# Fitting a minibinder to an MqsA family antitoxin

Let's begin with the surface our binder covers. On one side, a helix displays acidic side chains around exposed leucine and tyrosine; on the other lies a patch rich in arginine. This surface belongs to a type II toxin-antitoxin system antitoxin of the MqsA family, from Peptostreptococcaceae.

Here is the target: MSIEKRKIYCSKCNENVEYLIINEVKEEYKNVIVNVEQNIGICSQCKERLYVTELEEANLDRLYTKYRELTGIVSPKDIIEFREKYNISQRELVAILDWGKMTINRYERGSLPNQSHSEILKLIISNENYFREKVKDAYKMGRITEKIYNLNKS

And here is our starting minibinder, 75 residues long: MTNSEFAKKFLELIQEAIKDGDEELLEIARLLGNIEEIAEAIKNADEKELEKIPQEIAKKLPKEAFDEVLNEVKQ

Modelled complex:
């Protein structure tokens, strides 16, 4: 018996219940074999899965860490350092790339980019000429100002 | 964080997404229903009701969408 185990609402039992913790393995995530451990809360009465936020936070940290490790998806740090190198804001970068205005913000907060966005970000980070072409295109299309274009075209 | 803390942060996340025009987060939130009604319900919920919110969200969202919400909330 856990003396600190608090009760969690179980919708099947329609009451607050004590819960048990079981260990499972999540084999696959987004078509990648990850084989990460997960701690799952279950109702002590009916055995229904309960979402215990503390457990789910730790499960997510293990999953995202493993997924990034296996796929080489671009990291928040890589994006932040890139923006600092060119002295551009998140808003300016999404304008250059023609992405949603909050997209870079979410990636810097730890959201997982899709594979296409990750490859584009890696390419602009590693290939200055590719980035300059993106800046040139953005200017031609009116998405950035001439001031921003001139600071980043060379 | 606790389930109640998750619910409160989720409300903040929705409110910020509306303010900032974050259509990707808003599309996820719309899987739960009417965004304004959801925000009002959480805003008016007592602690007992707030404790239920994460389980309600987890039932309605695909796992990957729930992971996105949890990631945003825990920041």
């Amino acid at each position: 018996m856990s003396i600190e185990k608090r009760k969690i609402y179980c919708s099947k039992c329609n009451e607050n219940v004590e819960y048990l913790i079981i260990n499972e393995v999540k084999e696959e995530y987004k078509n990648v074999i990850v084989n990460v451990e997960q701690n799952i809360g279950i109702c002590s009465q009916c055995k229904e899965r309960l979402y215990v936020t503390e457990l789910e936070e730790a499960n997510l940290d293990r999953l995202y860490t493993k997924y990034r490790e296996l796929t080489g998806i671009v990291s928040p740090k890589d994006i932040i350092e890139f923006r600092e190198k060119y002295n551009i804001s998140q808003r300016e970068l999404v304008a250059i790339l023609d992405w949603g205005k909050m997209t870079i913000n979410r990636y810097e907060r730890g959201s997982l980019p899709n594979q296409s966005h990750s490859e584009i970000l890696k390419l602009i980070i590693s290939n200055e000429n590719y980035f300059r072409e993106k800046v040139k295109d953005a200017y031609k299309m009116g998405r950035i100002t001439e001031k921003i274009y001139n600071l980043n075209k060379s | 964080m606790t389930n109640s803390e998750f619910a409160k942060k989720f409300l903040e996340l929705i409110q910020e997404a509306i303010k900032d025009g974050d259509e990707e987060l808003l599309e996820i939130a719309r899987l739960l229903g009417n965004i304004e009604e959801i925000a009002e319900a959480i805003k008016n919920a007592d602690e007992k009701e707030l404790e239920k919110i994460p389980q309600e969200i987890a039932k309605k969202l695909p796992k990957e969408a729930f992971d996105e919400v949890l990631n945003e909330v825990k920041q």

Every structure and every effect on binding you will see comes from computation, with no experiment behind it.

The binder's fifth helix runs from target Tyr29, past target Leu60, to target Arg109. Its fourth helix meets target Tyr51, and the turn after its first helix reaches target Met102 and Arg106. A script picks mutations in the binder, and we compare each design with the best so far, the incumbent.

## p.Asp20Asn and p.Lys74Met

We start with p.Asp20Asn and p.Lys74Met, and the predicted effect is neutral. Binder Asn20 keeps the backbone hydrogen bond to target Lys101 and still rests on target Met102. Binder Met74 trades a salt bridge with target Asp61 for packing against target Glu57. That bridge seems dispensable, at least in this pairing. The starting design remains the incumbent.

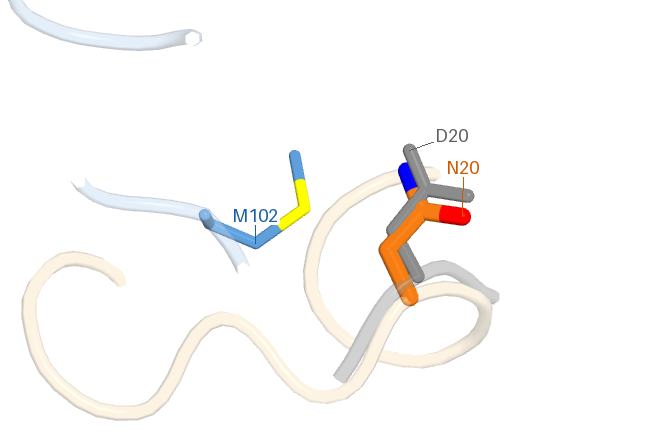
Here is p.Asp20Asn beside target Met102, with the old side chain gray, the new one orange and the target blue. In every panel, a dashed line is a polar contact in that particular model; some don't hold up in repeat predictions, and the text doesn't count them.

## p.Phe6Val and p.Lys74His

For p.Phe6Val with p.Lys74His, the predicted effect is strongly negative. The smaller valine, in the first helix, still touches target Thr53, while histidine exchanges the bridge to target Asp61 for a hydrogen bond to target Glu57. Binder Met1 stops packing on target Thr53 and Glu57, so a loosened amino terminus may contribute.

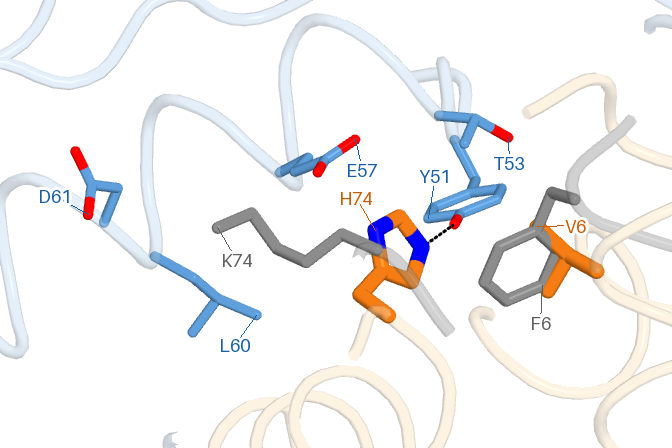
We see p.Phe6Val and p.Lys74His with target Tyr51, Thr53, Glu57, Leu60 and Asp61.

## p.Asp67Lys and p.Asn71Lys

Next come p.Asp67Lys and p.Asn71Lys, with a large negative predicted effect. In the incumbent, these fifth-helix positions lie against target Leu60 and Tyr64, respectively. The variant cannot be placed reliably, so we can only suspect that long, positive side chains fit this partly hydrophobic surface poorly.

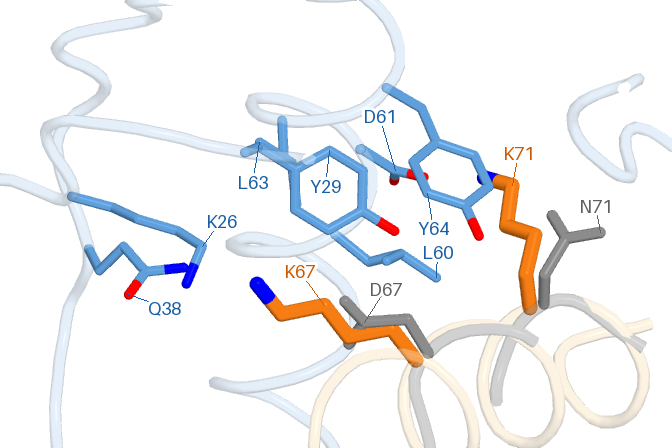
Overlaid on the earlier pose, p.Asp67Lys and p.Asn71Lys appear near target Tyr29, Leu60 and Tyr64.

## p.Glu72Tyr and p.Lys74Asp

Combine p.Glu72Tyr with p.Lys74Asp, and the predicted effect is sharply negative. The original side chains form salt bridges with target Arg109 and Asp61, respectively. Aspartate would bring negative charge toward the target's acidic helix, making repulsion plausible, but the new complex is too uncertain to confirm it.

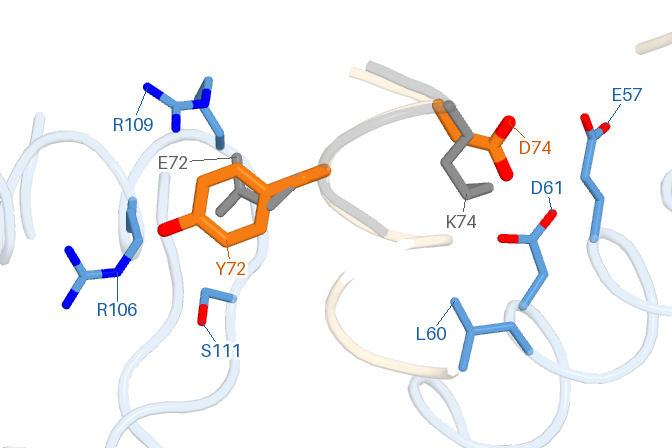
Placed on the earlier pose, p.Glu72Tyr and p.Lys74Asp are shown with target Glu57, Asp61, Arg106 and Arg109.

## p.Lys59Arg and p.Lys74Glu

The pair p.Lys59Arg and p.Lys74Glu has a strongly negative predicted effect. Binder Lys59 ordinarily hydrogen-bonds to target Ser11, and binder Lys74 pairs with target Asp61. Now the binder sits differently, and neither replacement holds a stable contact. Charge reversal at binder position 74 is again a suspect, though we cannot separate it from the arginine.

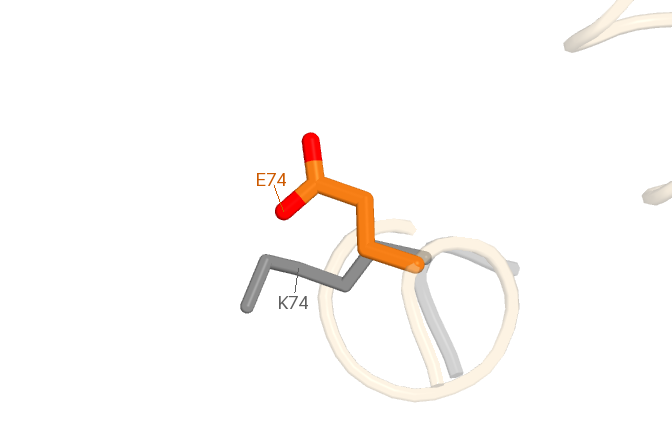
This is p.Lys74Glu, with the old binder overlaid on the new pose and no target residue near enough to draw.

## p.Asp22Val and p.Glu24Phe

With p.Asp22Val and p.Glu24Phe, the predicted effect is negative by a wide margin. These acids, in a loop and early in the second helix, both form salt bridges with target Arg106. Hydrophobic replacements cannot balance that charge, which may be why no dependable binding arrangement emerges.

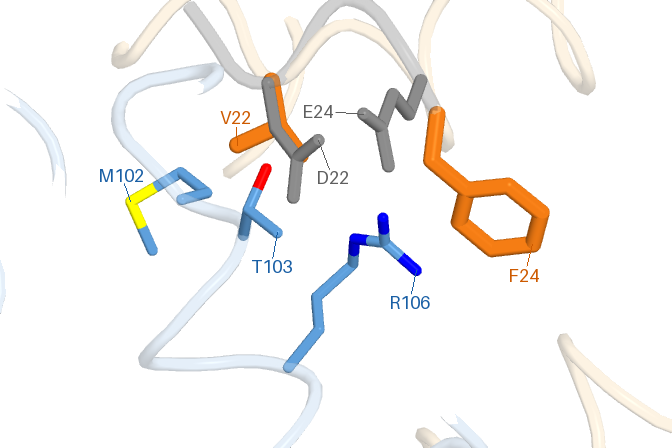
The view shows p.Asp22Val and p.Glu24Phe with target Met102, Thr103 and Arg106.

## p.Asp22Trp and p.Glu24Gln

At the same positions, p.Asp22Trp and p.Glu24Gln give a large negative predicted effect. Tryptophan lies against target Met102 and Arg106, while glutamine only grazes that arginine. The salt bridges are gone, and we can infer that packing is a poor substitute for complementary charge here.

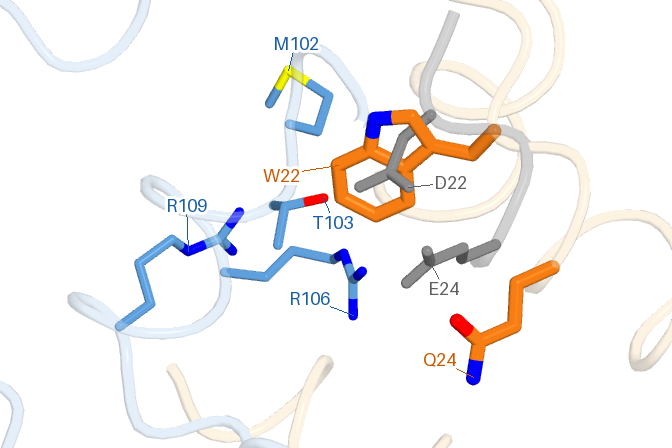
Target Met102, Thr103, Arg106 and Arg109 accompany p.Asp22Trp and p.Glu24Gln.

## p.Gly21Gln and p.Glu68Asp

Now take p.Gly21Gln and p.Glu68Asp: the predicted effect is negligible. The new loop glutamine turns a glancing contact with target Lys101 into a hydrogen bond. The shorter binder Asp68 loses the hydrogen bond to target Ser111 and just brushes target Tyr64. Salt bridges to target Arg6 and Glu56 also disappear. Perhaps gains and losses cancel; we keep the incumbent.

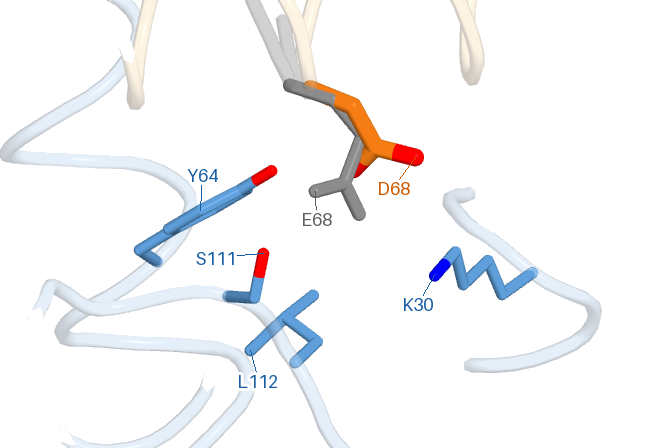
Here p.Glu68Asp is drawn with target Lys30, Tyr64, Ser111 and Leu112.

## p.Glu24Asp and p.Leu70Phe

For p.Glu24Asp and p.Leu70Phe, we get a strongly negative predicted effect. Binder Asp24 preserves the bridge to target Arg106 and adds a hydrogen bond to target Thr103. Phenylalanine keeps leucine's neighbours, target Glu56, Glu57 and Leu60, and also reaches target Thr53. These local contacts don't explain the result. The bulkier ring might disturb things farther away, where binder Lys63 loses its bridge to target Glu56.

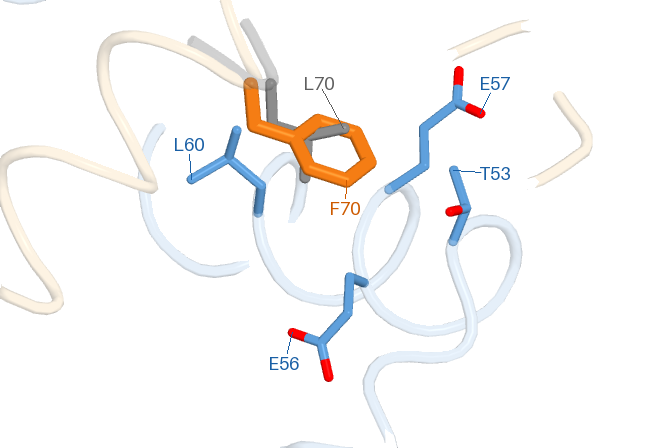
We look at p.Leu70Phe among target Thr53, Glu56, Glu57 and Leu60.

## p.Asp22Glu and p.Leu70Asn

Together, p.Asp22Glu and p.Leu70Asn have a markedly negative predicted effect. The first lengthens an acid that pairs with target Arg106; the second puts a polar amide where leucine meets the target's acidic helix. Lost hydrophobic packing is a reasonable guess, but the variant has no trustworthy placement to inspect.

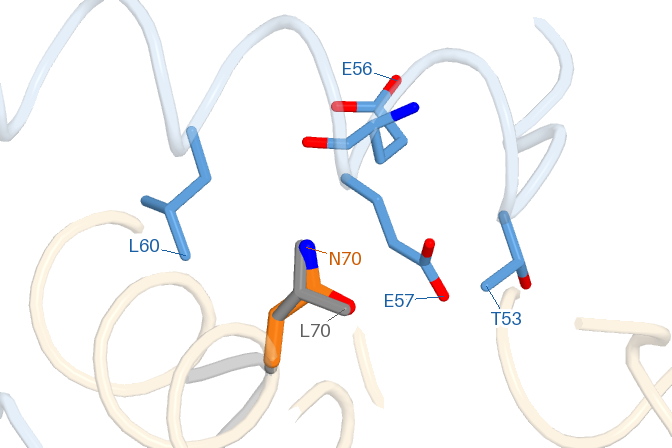
Superimposed on the earlier pose, p.Leu70Asn appears with target Thr53, Glu56, Glu57 and Leu60.

## p.Gln15Glu and p.Asp20Asn

Moving to the first helix, p.Gln15Glu and p.Asp20Asn have a positive predicted effect, and both enter the new incumbent. Binder position 15 has no lasting target contact before or after, and binder Asn20 keeps the aspartate's contacts. Elsewhere, binder Asp67 gains packing on target Tyr64, and binder Lys74 on target Leu60, while some other contacts lapse. Any benefit seems indirect, and neither mutation is tested alone.

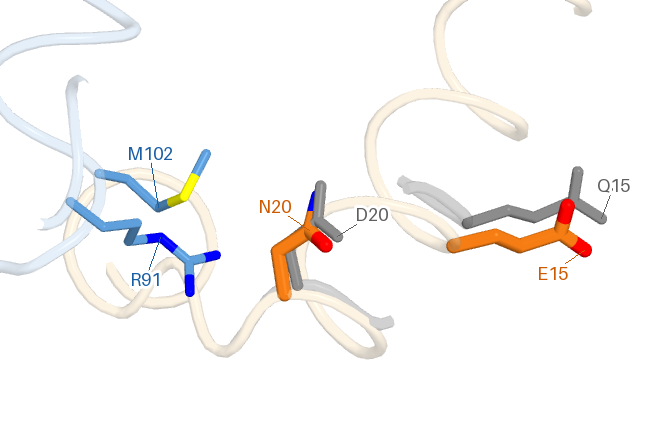
Both p.Gln15Glu and p.Asp20Asn are shown, with target Arg91 and Met102.

## p.Lys52Asn and p.Leu70Phe

On this background we add p.Lys52Asn and p.Leu70Phe, and the predicted effect is heavily negative. The binder adopts another pose, losing the lysine's contact with target Tyr9 and the leucine's seat on the acidic helix. Neither replacement engages the target consistently. Phenylalanine may be too large for that seat, although it again has a companion mutation.

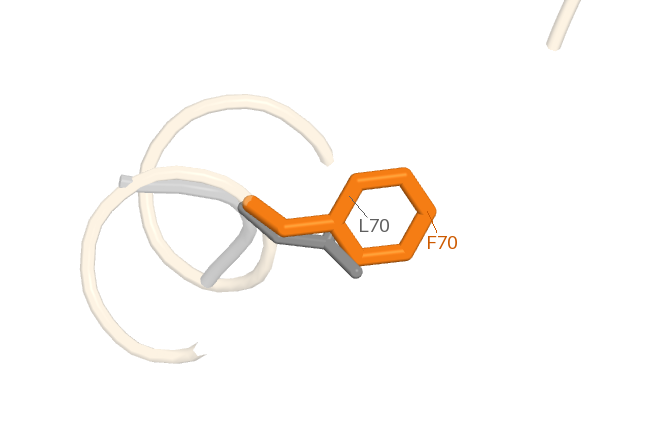
With the old binder laid over the new pose, p.Leu70Phe has no target residue close enough to show.

## p.Thr2Asn and p.Lys74Asn

The design with p.Thr2Asn and p.Lys74Asn shows a large negative predicted effect. Either residue at binder position 2 merely skims target Thr53 and Glu54. Binder Asn74 still touches target Glu57 but gives up target Leu60 and Asp61. Recall that methionine is tolerated there: side-chain length may matter as well as charge.

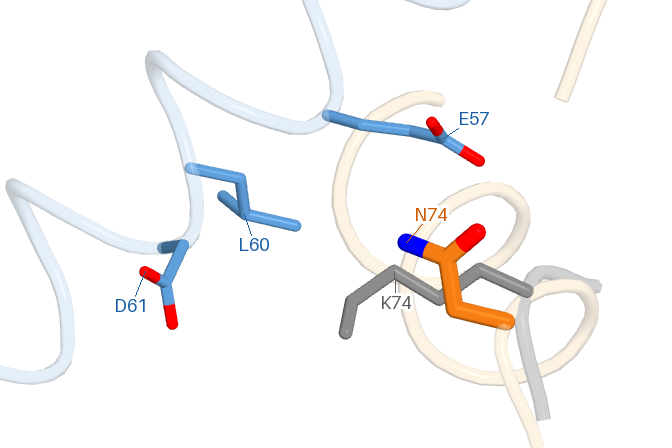
This view places p.Lys74Asn beside target Glu57, Leu60 and Asp61.

## p.Glu72Leu and p.Gln75Asn

Near the carboxyl terminus, p.Glu72Leu and p.Gln75Asn produce a positive predicted effect, so we carry both forward. Leucine surrenders the salt bridge to target Arg109 but lies along target Arg106 and Arg109, keeping the backbone hydrogen bond to the latter. Binder Asn75 stays against target Arg109, and binder Glu16 now bridges to it. Plausibly, this arginine gains hydrophobic cover while still having a partner for its charge.

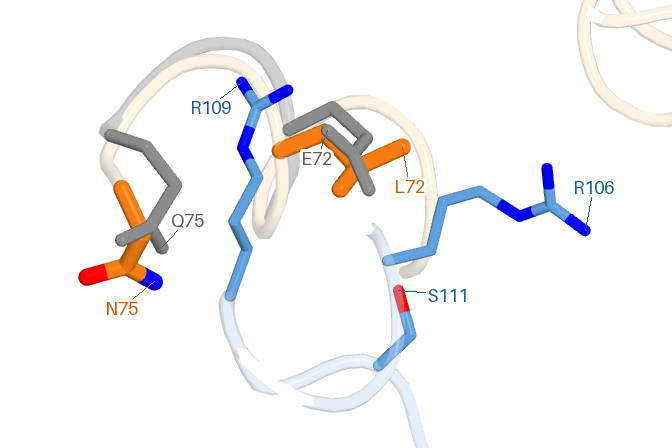
Here are p.Glu72Leu and p.Gln75Asn with target Arg106, Arg109 and Ser111.

## p.Asp67Ser and p.Lys74Leu

When p.Asp67Ser joins p.Lys74Leu, the predicted effect is strongly negative. Binder Asp67 hydrogen-bonds to target Tyr29 and nestles against target Tyr29, Leu60 and Tyr64; serine retains only the last. Binder Leu74 touches target Glu57 but cannot bridge to target Asp61. Either loss could contribute.

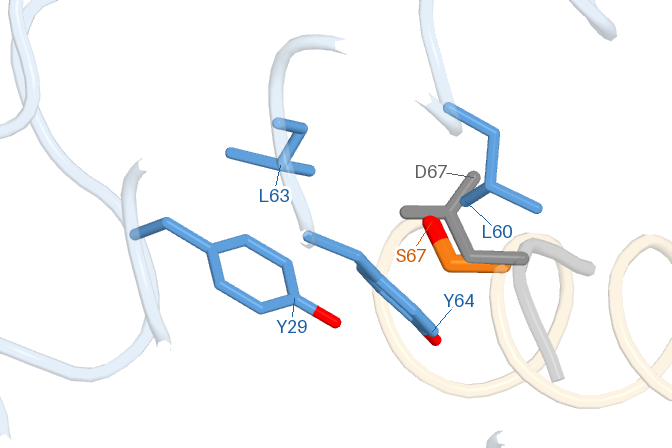
Around p.Asp67Ser we see target Tyr29, Leu60, Leu63 and Tyr64.

## p.Pro54Ala and p.Ala58Gly

In the fourth helix, p.Pro54Ala and p.Ala58Gly yield a positive predicted effect, and this design becomes the incumbent. Alanine drops proline's faint contact with target Thr53. Glycine replaces side-chain packing on target Tyr51 with a backbone hydrogen bond to it. Binder Lys63 and Phe66 also gain packing on target Tyr29 and Glu56, respectively. The smaller residues may let the binder settle closer.

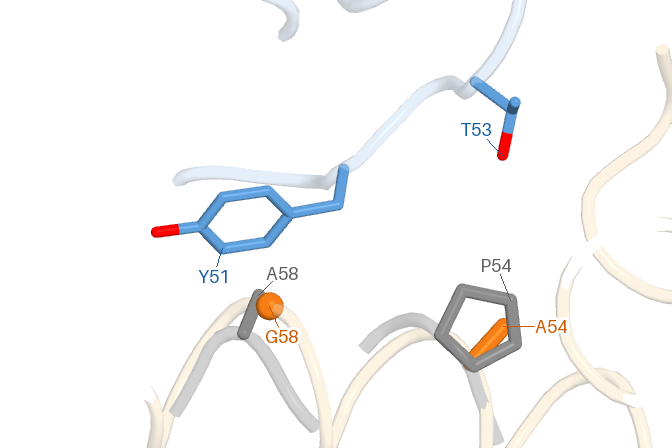
Target Tyr51 and Thr53 are drawn with p.Pro54Ala and p.Ala58Gly.

## p.Phe6Asp and p.Glu68Gln

Consider p.Phe6Asp with p.Glu68Gln, whose predicted effect is steeply negative. In the incumbent, binder Phe6 rests on target Thr53, while binder Glu68 bridges to target Arg106 and hydrogen-bonds to target Ser111. These contacts vanish as the binder repositions. Losing an aromatic surface, an acid, or both could be responsible.

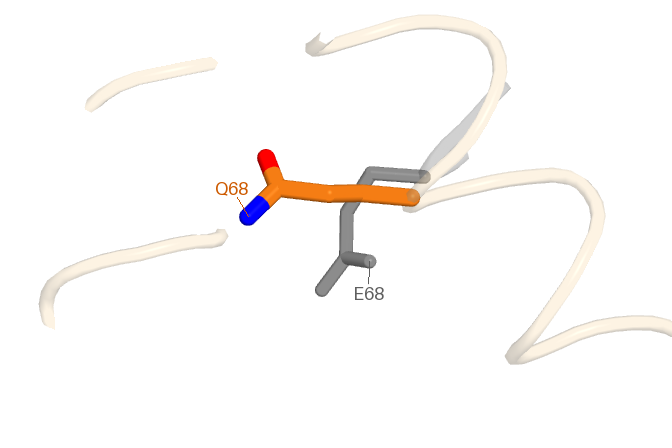
For p.Glu68Gln, the old binder is superimposed on the new pose, with no target residue within drawing range.

## p.Glu56Arg and p.Leu70Gln

With p.Glu56Arg and p.Leu70Gln, the predicted effect is negative and large. This is the binder's own Glu56, in the fourth helix, and neither it nor the arginine holds on to the target. The pose changes, and binder Gln70 loses leucine's packing on target Glu56, Glu57 and Leu60. A polar amide again seems ill suited there.

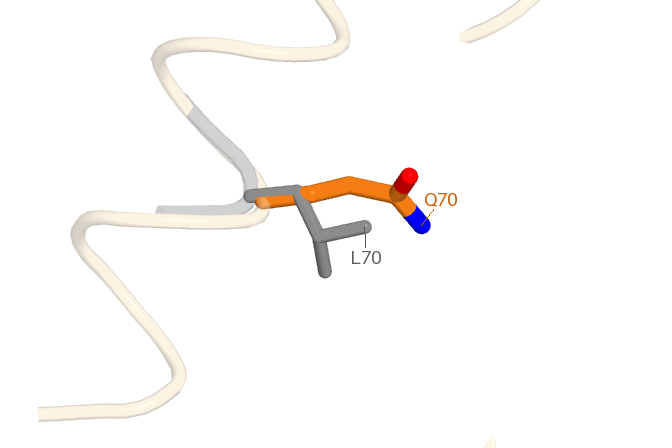
We see p.Leu70Gln with the old binder set onto the new pose and no target residue nearby to draw.

## What this target wants

The best design overall carries p.Gln15Glu, p.Asp20Asn, p.Pro54Ala, p.Ala58Gly, p.Glu72Leu and p.Gln75Asn. Relative to the start, their predicted effect is strongly positive, and the interface is modelled with confidence.

Its sequence is: MTNSEFAKKFLELIEEAIKNGDEELLEIARLLGNIEEIAEAIKNADEKELEKIAQEIGKKLPKEAFDEVLNLVKN

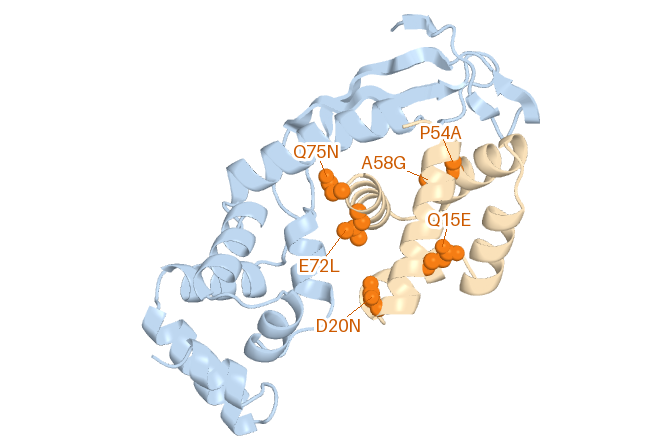
The whole final complex shows the target in pale blue, the binder in pale orange and the side chains that differ from the start as orange spheres.

So what do we take away? Because the mutations come in pairs, preferences at single positions remain inferences.

Along the target's acidic helix, the predictions favor a medium-sized aliphatic side chain, binder Leu70, against target Glu56, Glu57 and Leu60. Beside it, binder Asp67 hydrogen-bonds to target Tyr29, and binder Asn71 covers target Tyr64. Binder position 74 seems to need a long, unbranched side chain: lysine reaches target Asp61, and methionine appears tolerable.

At the basic patch, they favor acids together with hydrophobic packing. Binder Asp22, Glu24 and Glu68 pair with target Arg106, binder Glu16 pairs with target Arg109, and binder Leu72 lies against both arginines. Near target Tyr51 and Thr53, they favor small residues at binder positions 54 and 58, with binder Asn3 supplying hydrogen bonds and binder Phe6 keeping its ring.

Finally, the predictions favor binders that avoid an aromatic ring or amide at position 70, an acid at 74, lysines at 67 and 71, and the joint loss of negative charge at 22 and 24.